Biochemist: The target is a pilin assembly protein, with the sequence MKIRDLVRHWEQSARGRLTSHRYSIPLDVETAARLAALHDLYPKRSVEELLGELVGSALEELEASFPYVKGNKVVATDEQGDPIYEDVGVTPRFLQLSRKYLHELTERDEQPSHS

The starting minibinder is QELSAEEYDRIARYMIRAFRRNPDFSAEALSAFLREMRSHYLNSDDPEVERVYFQYRHRFLRLIAARAQ

Structural biologist: All structures and binding effects here come from computed models of the complex, not from measurements.

Biochemist: What does F33V, in the binder's second helix, do?

Structural biologist: Predicted binding is reduced. Phe33 has no consistent target contact, whereas Val33 rests against target Trp10. Meanwhile binder Ile16 loses its contact with target Glu79, which may offset the new one.

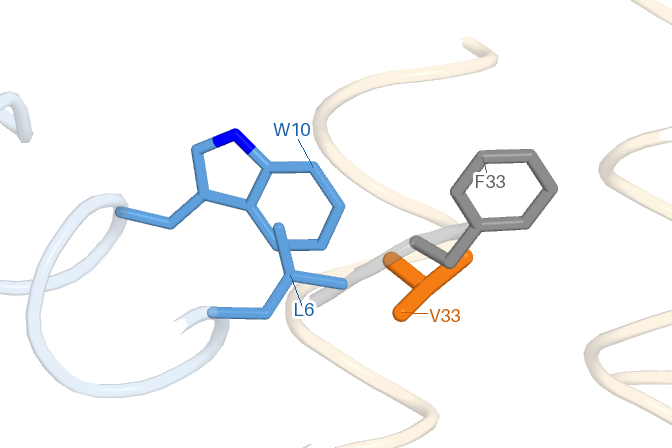
F33V beside target Leu6 and Trp10, with the old side chain gray, the new one orange and target residues blue. Each close-up shows one of several predicted models, with close polar atoms joined by dashes; the discussion ignores those that don't recur across predictions.

Biochemist: And R59V, in the third helix?

Structural biologist: That is a predicted loss. Arg59 lies against target Asp78 and Ile84 and forms a salt bridge with Glu79. Valine keeps none of this, probably because it lacks the reach and charge to engage that acidic patch.

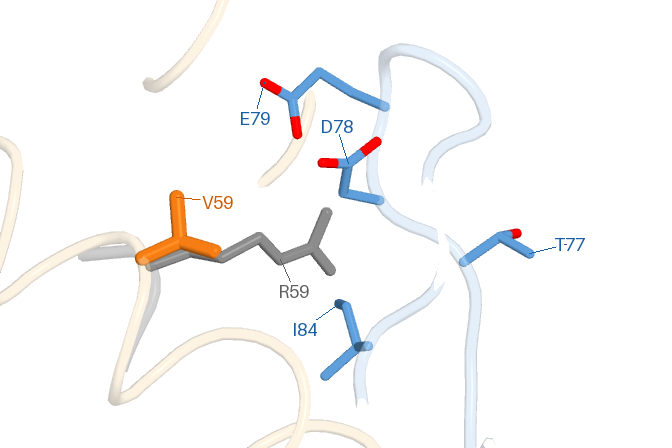
R59V with target Thr77, Asp78, Glu79 and Ile84.

Biochemist: What about H58S, next door?

Structural biologist: Predicted binding is sharply reduced. His58 packs against target Tyr68, which Ser58 only grazes. A ring's broad surface seems to matter opposite this tyrosine.

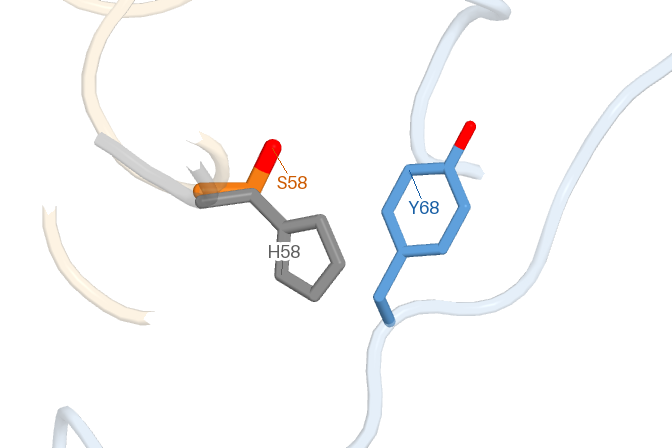
H58S with target Tyr68.

Biochemist: How does E50L, earlier in that helix, fare?

Structural biologist: It is predicted to be strongly deleterious. Glu50 hydrogen-bonds to target Gln96 and pairs with the charge of Arg99. Leucine's side chain can do neither, a plausible cause, but the mutant cannot be placed reliably on the target, so its contacts are unknown.

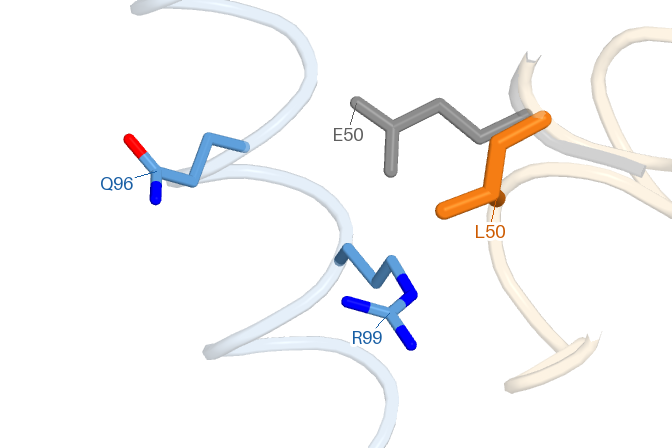
E50L with target Gln96 and Arg99.

Biochemist: What happens with R38L, in the second helix?

Structural biologist: The modelled mutant scores below the parent sequence. Arg38 lies against target Glu63 and forms a salt bridge with it, while Leu38 meets target Leu95 instead. Hydrogen bonds also disappear between binder Leu42 and target His103, and between binder Glu50 and target Gln96. The new hydrophobic contact apparently does not compensate.

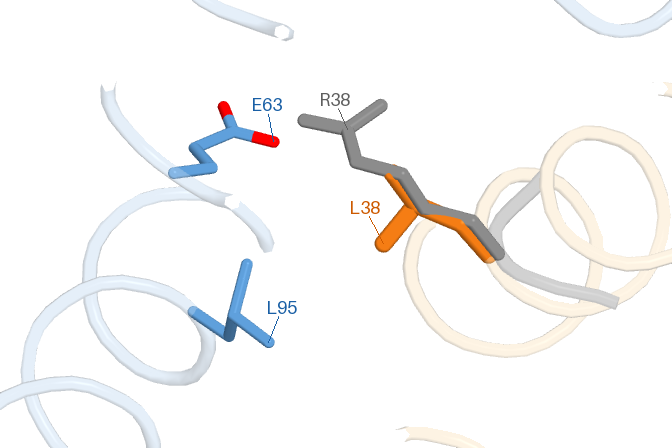
R38L with target Glu63 and Leu95.

Biochemist: And I11L, in the first helix?

Structural biologist: This replacement is predicted to be deleterious. Neither residue touches the target consistently. Binder Arg35 gains packing against target Glu60 and binder Ile16 leaves target Glu79, but these changes do not clearly explain the result.

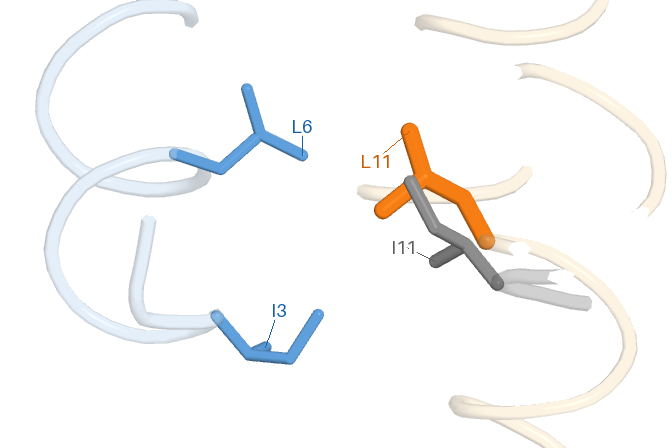
I11L with target Ile3 and Leu6.

Biochemist: Back at position 38, what does R38N do?

Structural biologist: Predicted binding is essentially unchanged, so Arg38 stays. Asn38 only brushes target Glu63 and Leu95, while binder Asn43 gains a hydrogen bond to target Arg17. The Glu63 salt bridge thus looks dispensable, and its absence alone is unlikely to explain the leucine result.

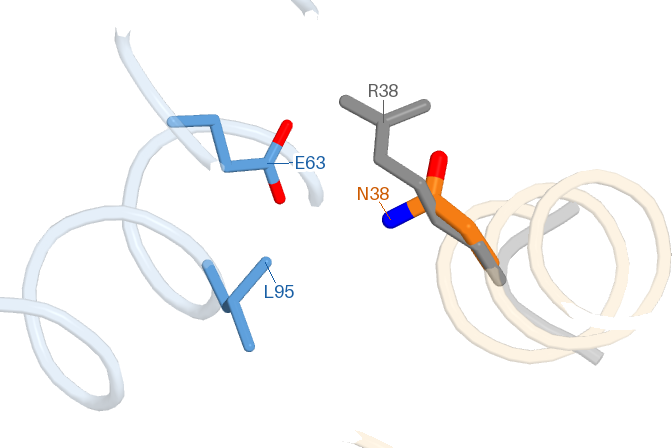
R38N with target Glu63 and Leu95.

Biochemist: What about L42M, a turn further along?

Structural biologist: Predicted binding is improved, and this mutant becomes the parent sequence. Met42 keeps leucine's packing against target Ser98 and Arg99 and its backbone hydrogen bond to His103, and also reaches Leu102. The longer, flexible chain may fit this target helix better. Elsewhere, the backbone of binder Tyr41 gains a hydrogen bond to Arg99, though binder Glu50 loses its salt bridge and Ile16 its packing.

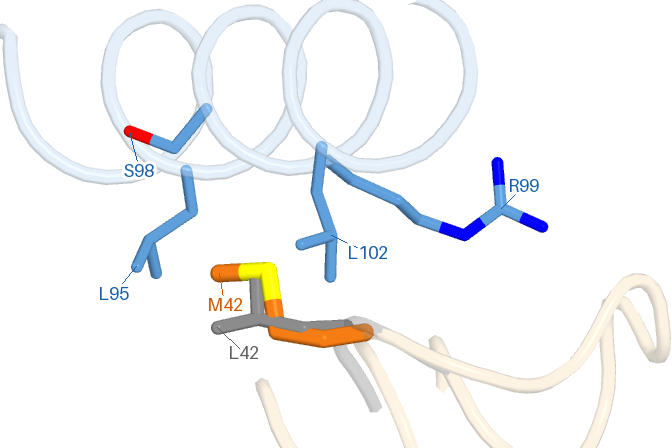
L42M with target Leu95, Ser98, Arg99 and Leu102.

Biochemist: How does F33H, in the second helix, compare with that parent?

Structural biologist: It is predicted to be neutral and is not kept. Neither ring makes a lasting target contact. Given the valine result, a ring here may suit the binder's own structure.

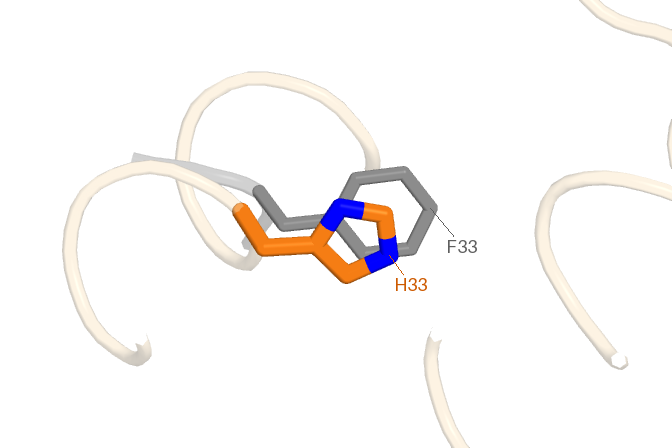
F33H, with no target residue near enough to draw.

Biochemist: And M42Y?

Structural biologist: That gives a large predicted loss. Tyr42 has the same target partners as methionine, and contacts even appear elsewhere, including a salt bridge from binder Arg38 to target Glu60. The contacts do not explain the loss; perhaps the bulky, rigid ring fits less comfortably.

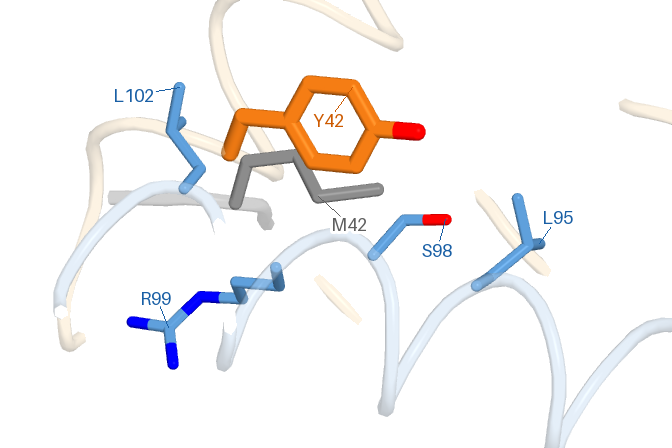
M42Y with target Leu95, Ser98, Arg99 and Leu102.

Biochemist: What does R17A do in the binder's first helix?

Structural biologist: Predicted binding is about the same, and the parent sequence stands. Binder Arg17 only skims target Glu79, and alanine has no regular partner, so there is probably little to lose.

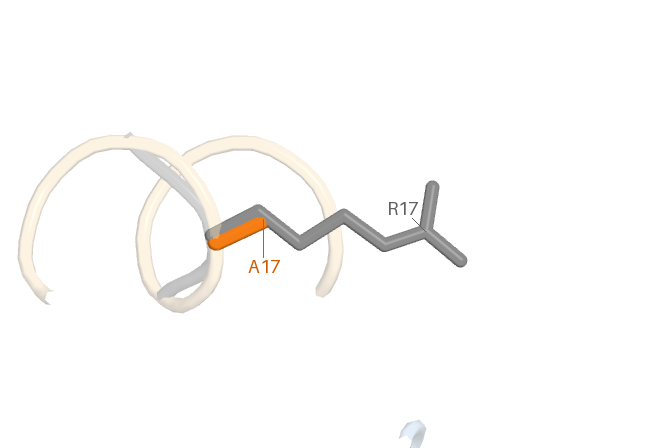
R17A, with the old binder overlaid on the new pose and no target residue near enough to draw.

Biochemist: What about D45Y, in the loop between the second and third helices?

Structural biologist: It is predicted to be beneficial and is carried forward with Met42. Asp45 forms a salt bridge with target Arg99, whereas Tyr45 packs against both Arg99 and His103. Binder Glu50 recovers its salt bridge to Arg99 but loses its hydrogen bond to Gln96. Binder Met42 trades target Leu102 for Leu95, and Tyr41 loses its backbone hydrogen bond. Plausibly, the ring adds contact surface while Glu50 takes over the charge pairing.

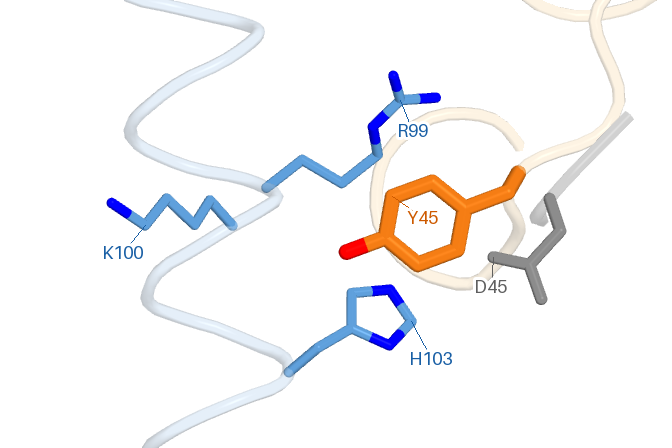
D45Y with target Arg99, Lys100 and His103.

Biochemist: How does Y41V, in the second helix, fare?

Structural biologist: In the predictions it scores far below the parent sequence. Tyr41 lies against target Leu95 and Arg99 and hydrogen-bonds to the backbone of Gln96. Val41 offers only a backbone hydrogen bond to Arg99, and binder Ser44 loses its own. Valine seems too small to fill the site, despite new contacts from binder Arg35 and Arg38.

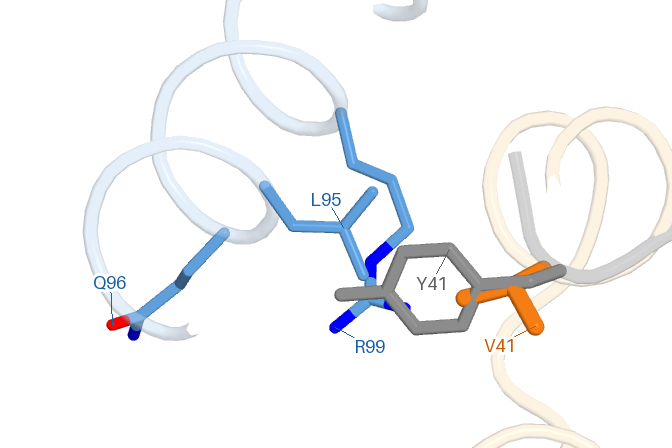
Y41V with target Leu95, Gln96 and Arg99.

Biochemist: What if M42L restores leucine, with Tyr45 present?

Structural biologist: Predicted binding is greatly reduced. Leu42 still meets target Ser98 and Arg99 but lacks methionine's Leu95 contact and backbone hydrogen bond to His103. Binder Phe33 and Glu36 now touch target Trp10, without making up the difference. Methionine's reach appears useful with either residue at position 45.

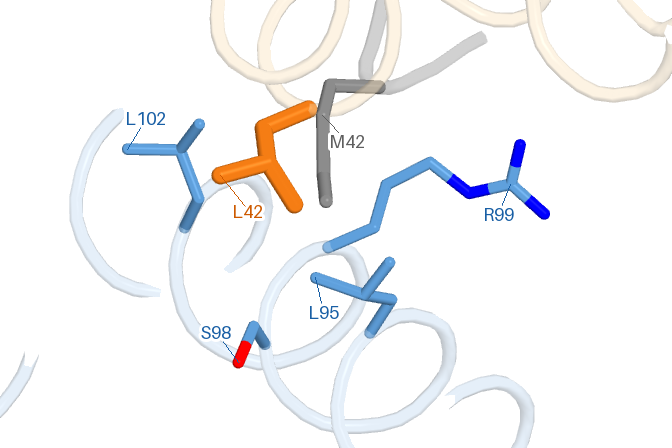
M42L with target Leu95, Ser98, Arg99 and Leu102.

Biochemist: And N43I, at the end of that helix?

Structural biologist: The replacement is predicted to be highly deleterious. Asn43 makes only glancing contact with target Arg17, Leu102 and His103, and Ile43 with the latter two. Binder Tyr41 loses target Leu95 and binder Ser44 its hydrogen bond to Arg99, while contacts appear with target Ile3, Trp10 and Glu60. A beta-branched residue may distort the helix end and unsettle its neighbors.

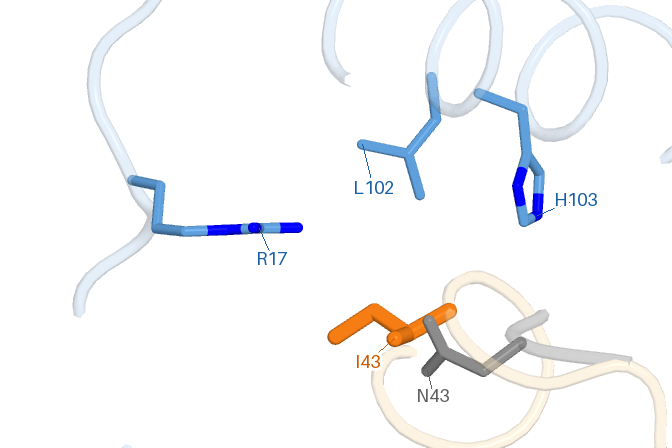
N43I with target Arg17, Leu102 and His103.

Biochemist: What does F33H do now that Tyr45 is in place?

Structural biologist: Predicted binding is again about unchanged, so Phe33 remains. Neither residue engages the target steadily. Binder Met42 picks up target Leu102 and binder Tyr53 picks up target Leu95, with no evident benefit.

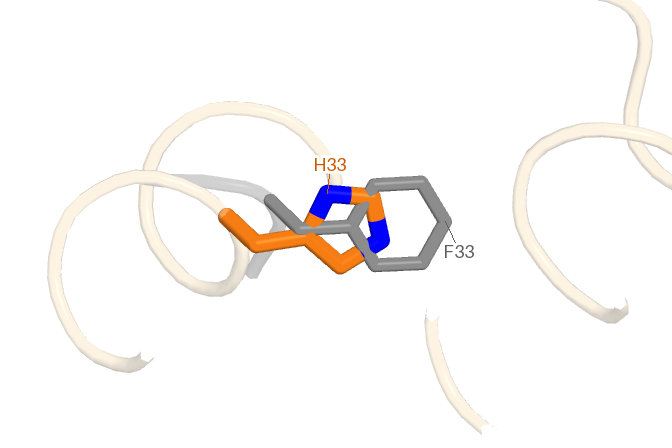
F33H, with no target residue within drawing range.

Biochemist: And R59V on this parent sequence?

Structural biologist: It is again a predicted loss. Here Arg59 only brushes target Asp78 and Glu79, and valine makes no persistent contact. The binder's pose shifts, so arginine may help orient it through longer-range attraction to those acids.

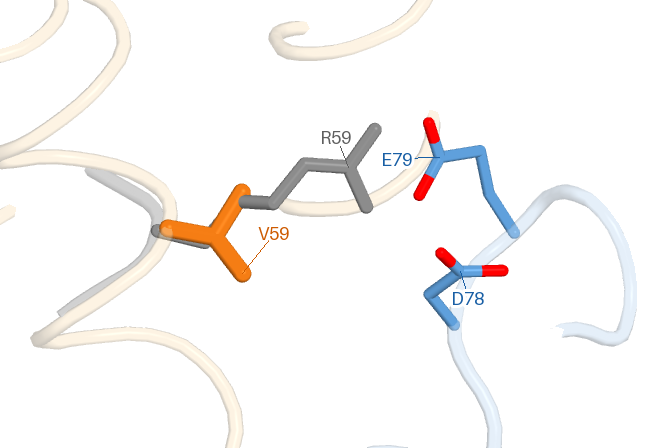
R59V with target Asp78 and Glu79.

Biochemist: Which design comes out best overall?

Structural biologist: L42M+D45Y, whose predicted binding is greatly improved over the start, with a confidently modelled interface. Its sequence is QELSAEEYDRIARYMIRAFRRNPDFSAEALSAFLREMRSHYMNSYDPEVERVYFQYRHRFLRLIAARAQ

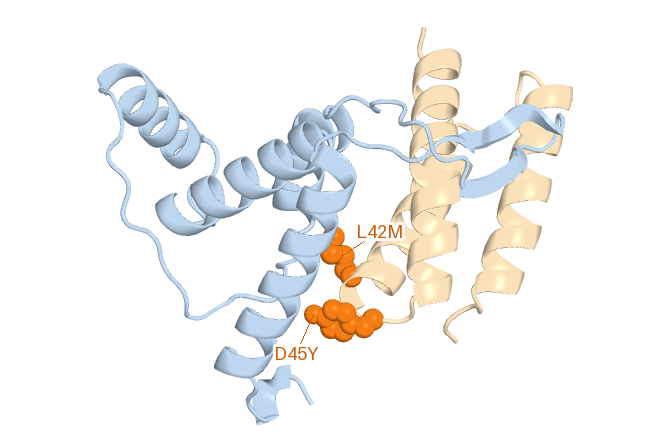
The final complex, with the target pale blue, the binder pale orange and the L42M+D45Y side chains as orange spheres.

Biochemist: So what does this target want from a binder?

Structural biologist: The predictions favor covering the target helix from Leu95 to His103, especially around Arg99. On the binder, that means tyrosines at 41 and 45, a flexible methionine at 42 and an acidic side chain at 50, supported by the backbone of Ser44. They also favor a histidine ring at 58 against target Tyr68, and arginine at 59 near target Asp78 and Glu79. Binder Phe54, Gln55 and Arg57 make contacts too, but no mutant tests them.

The predictions argue against small side chains at 41, 58 and 59, leucine at 50, leucine or tyrosine at 42, and isoleucine in place of Asn43. Position 38 tolerates polar asparagine but not leucine. Even with little target contact to preserve, they favor keeping Ile11 over leucine and a ring at 33 over valine.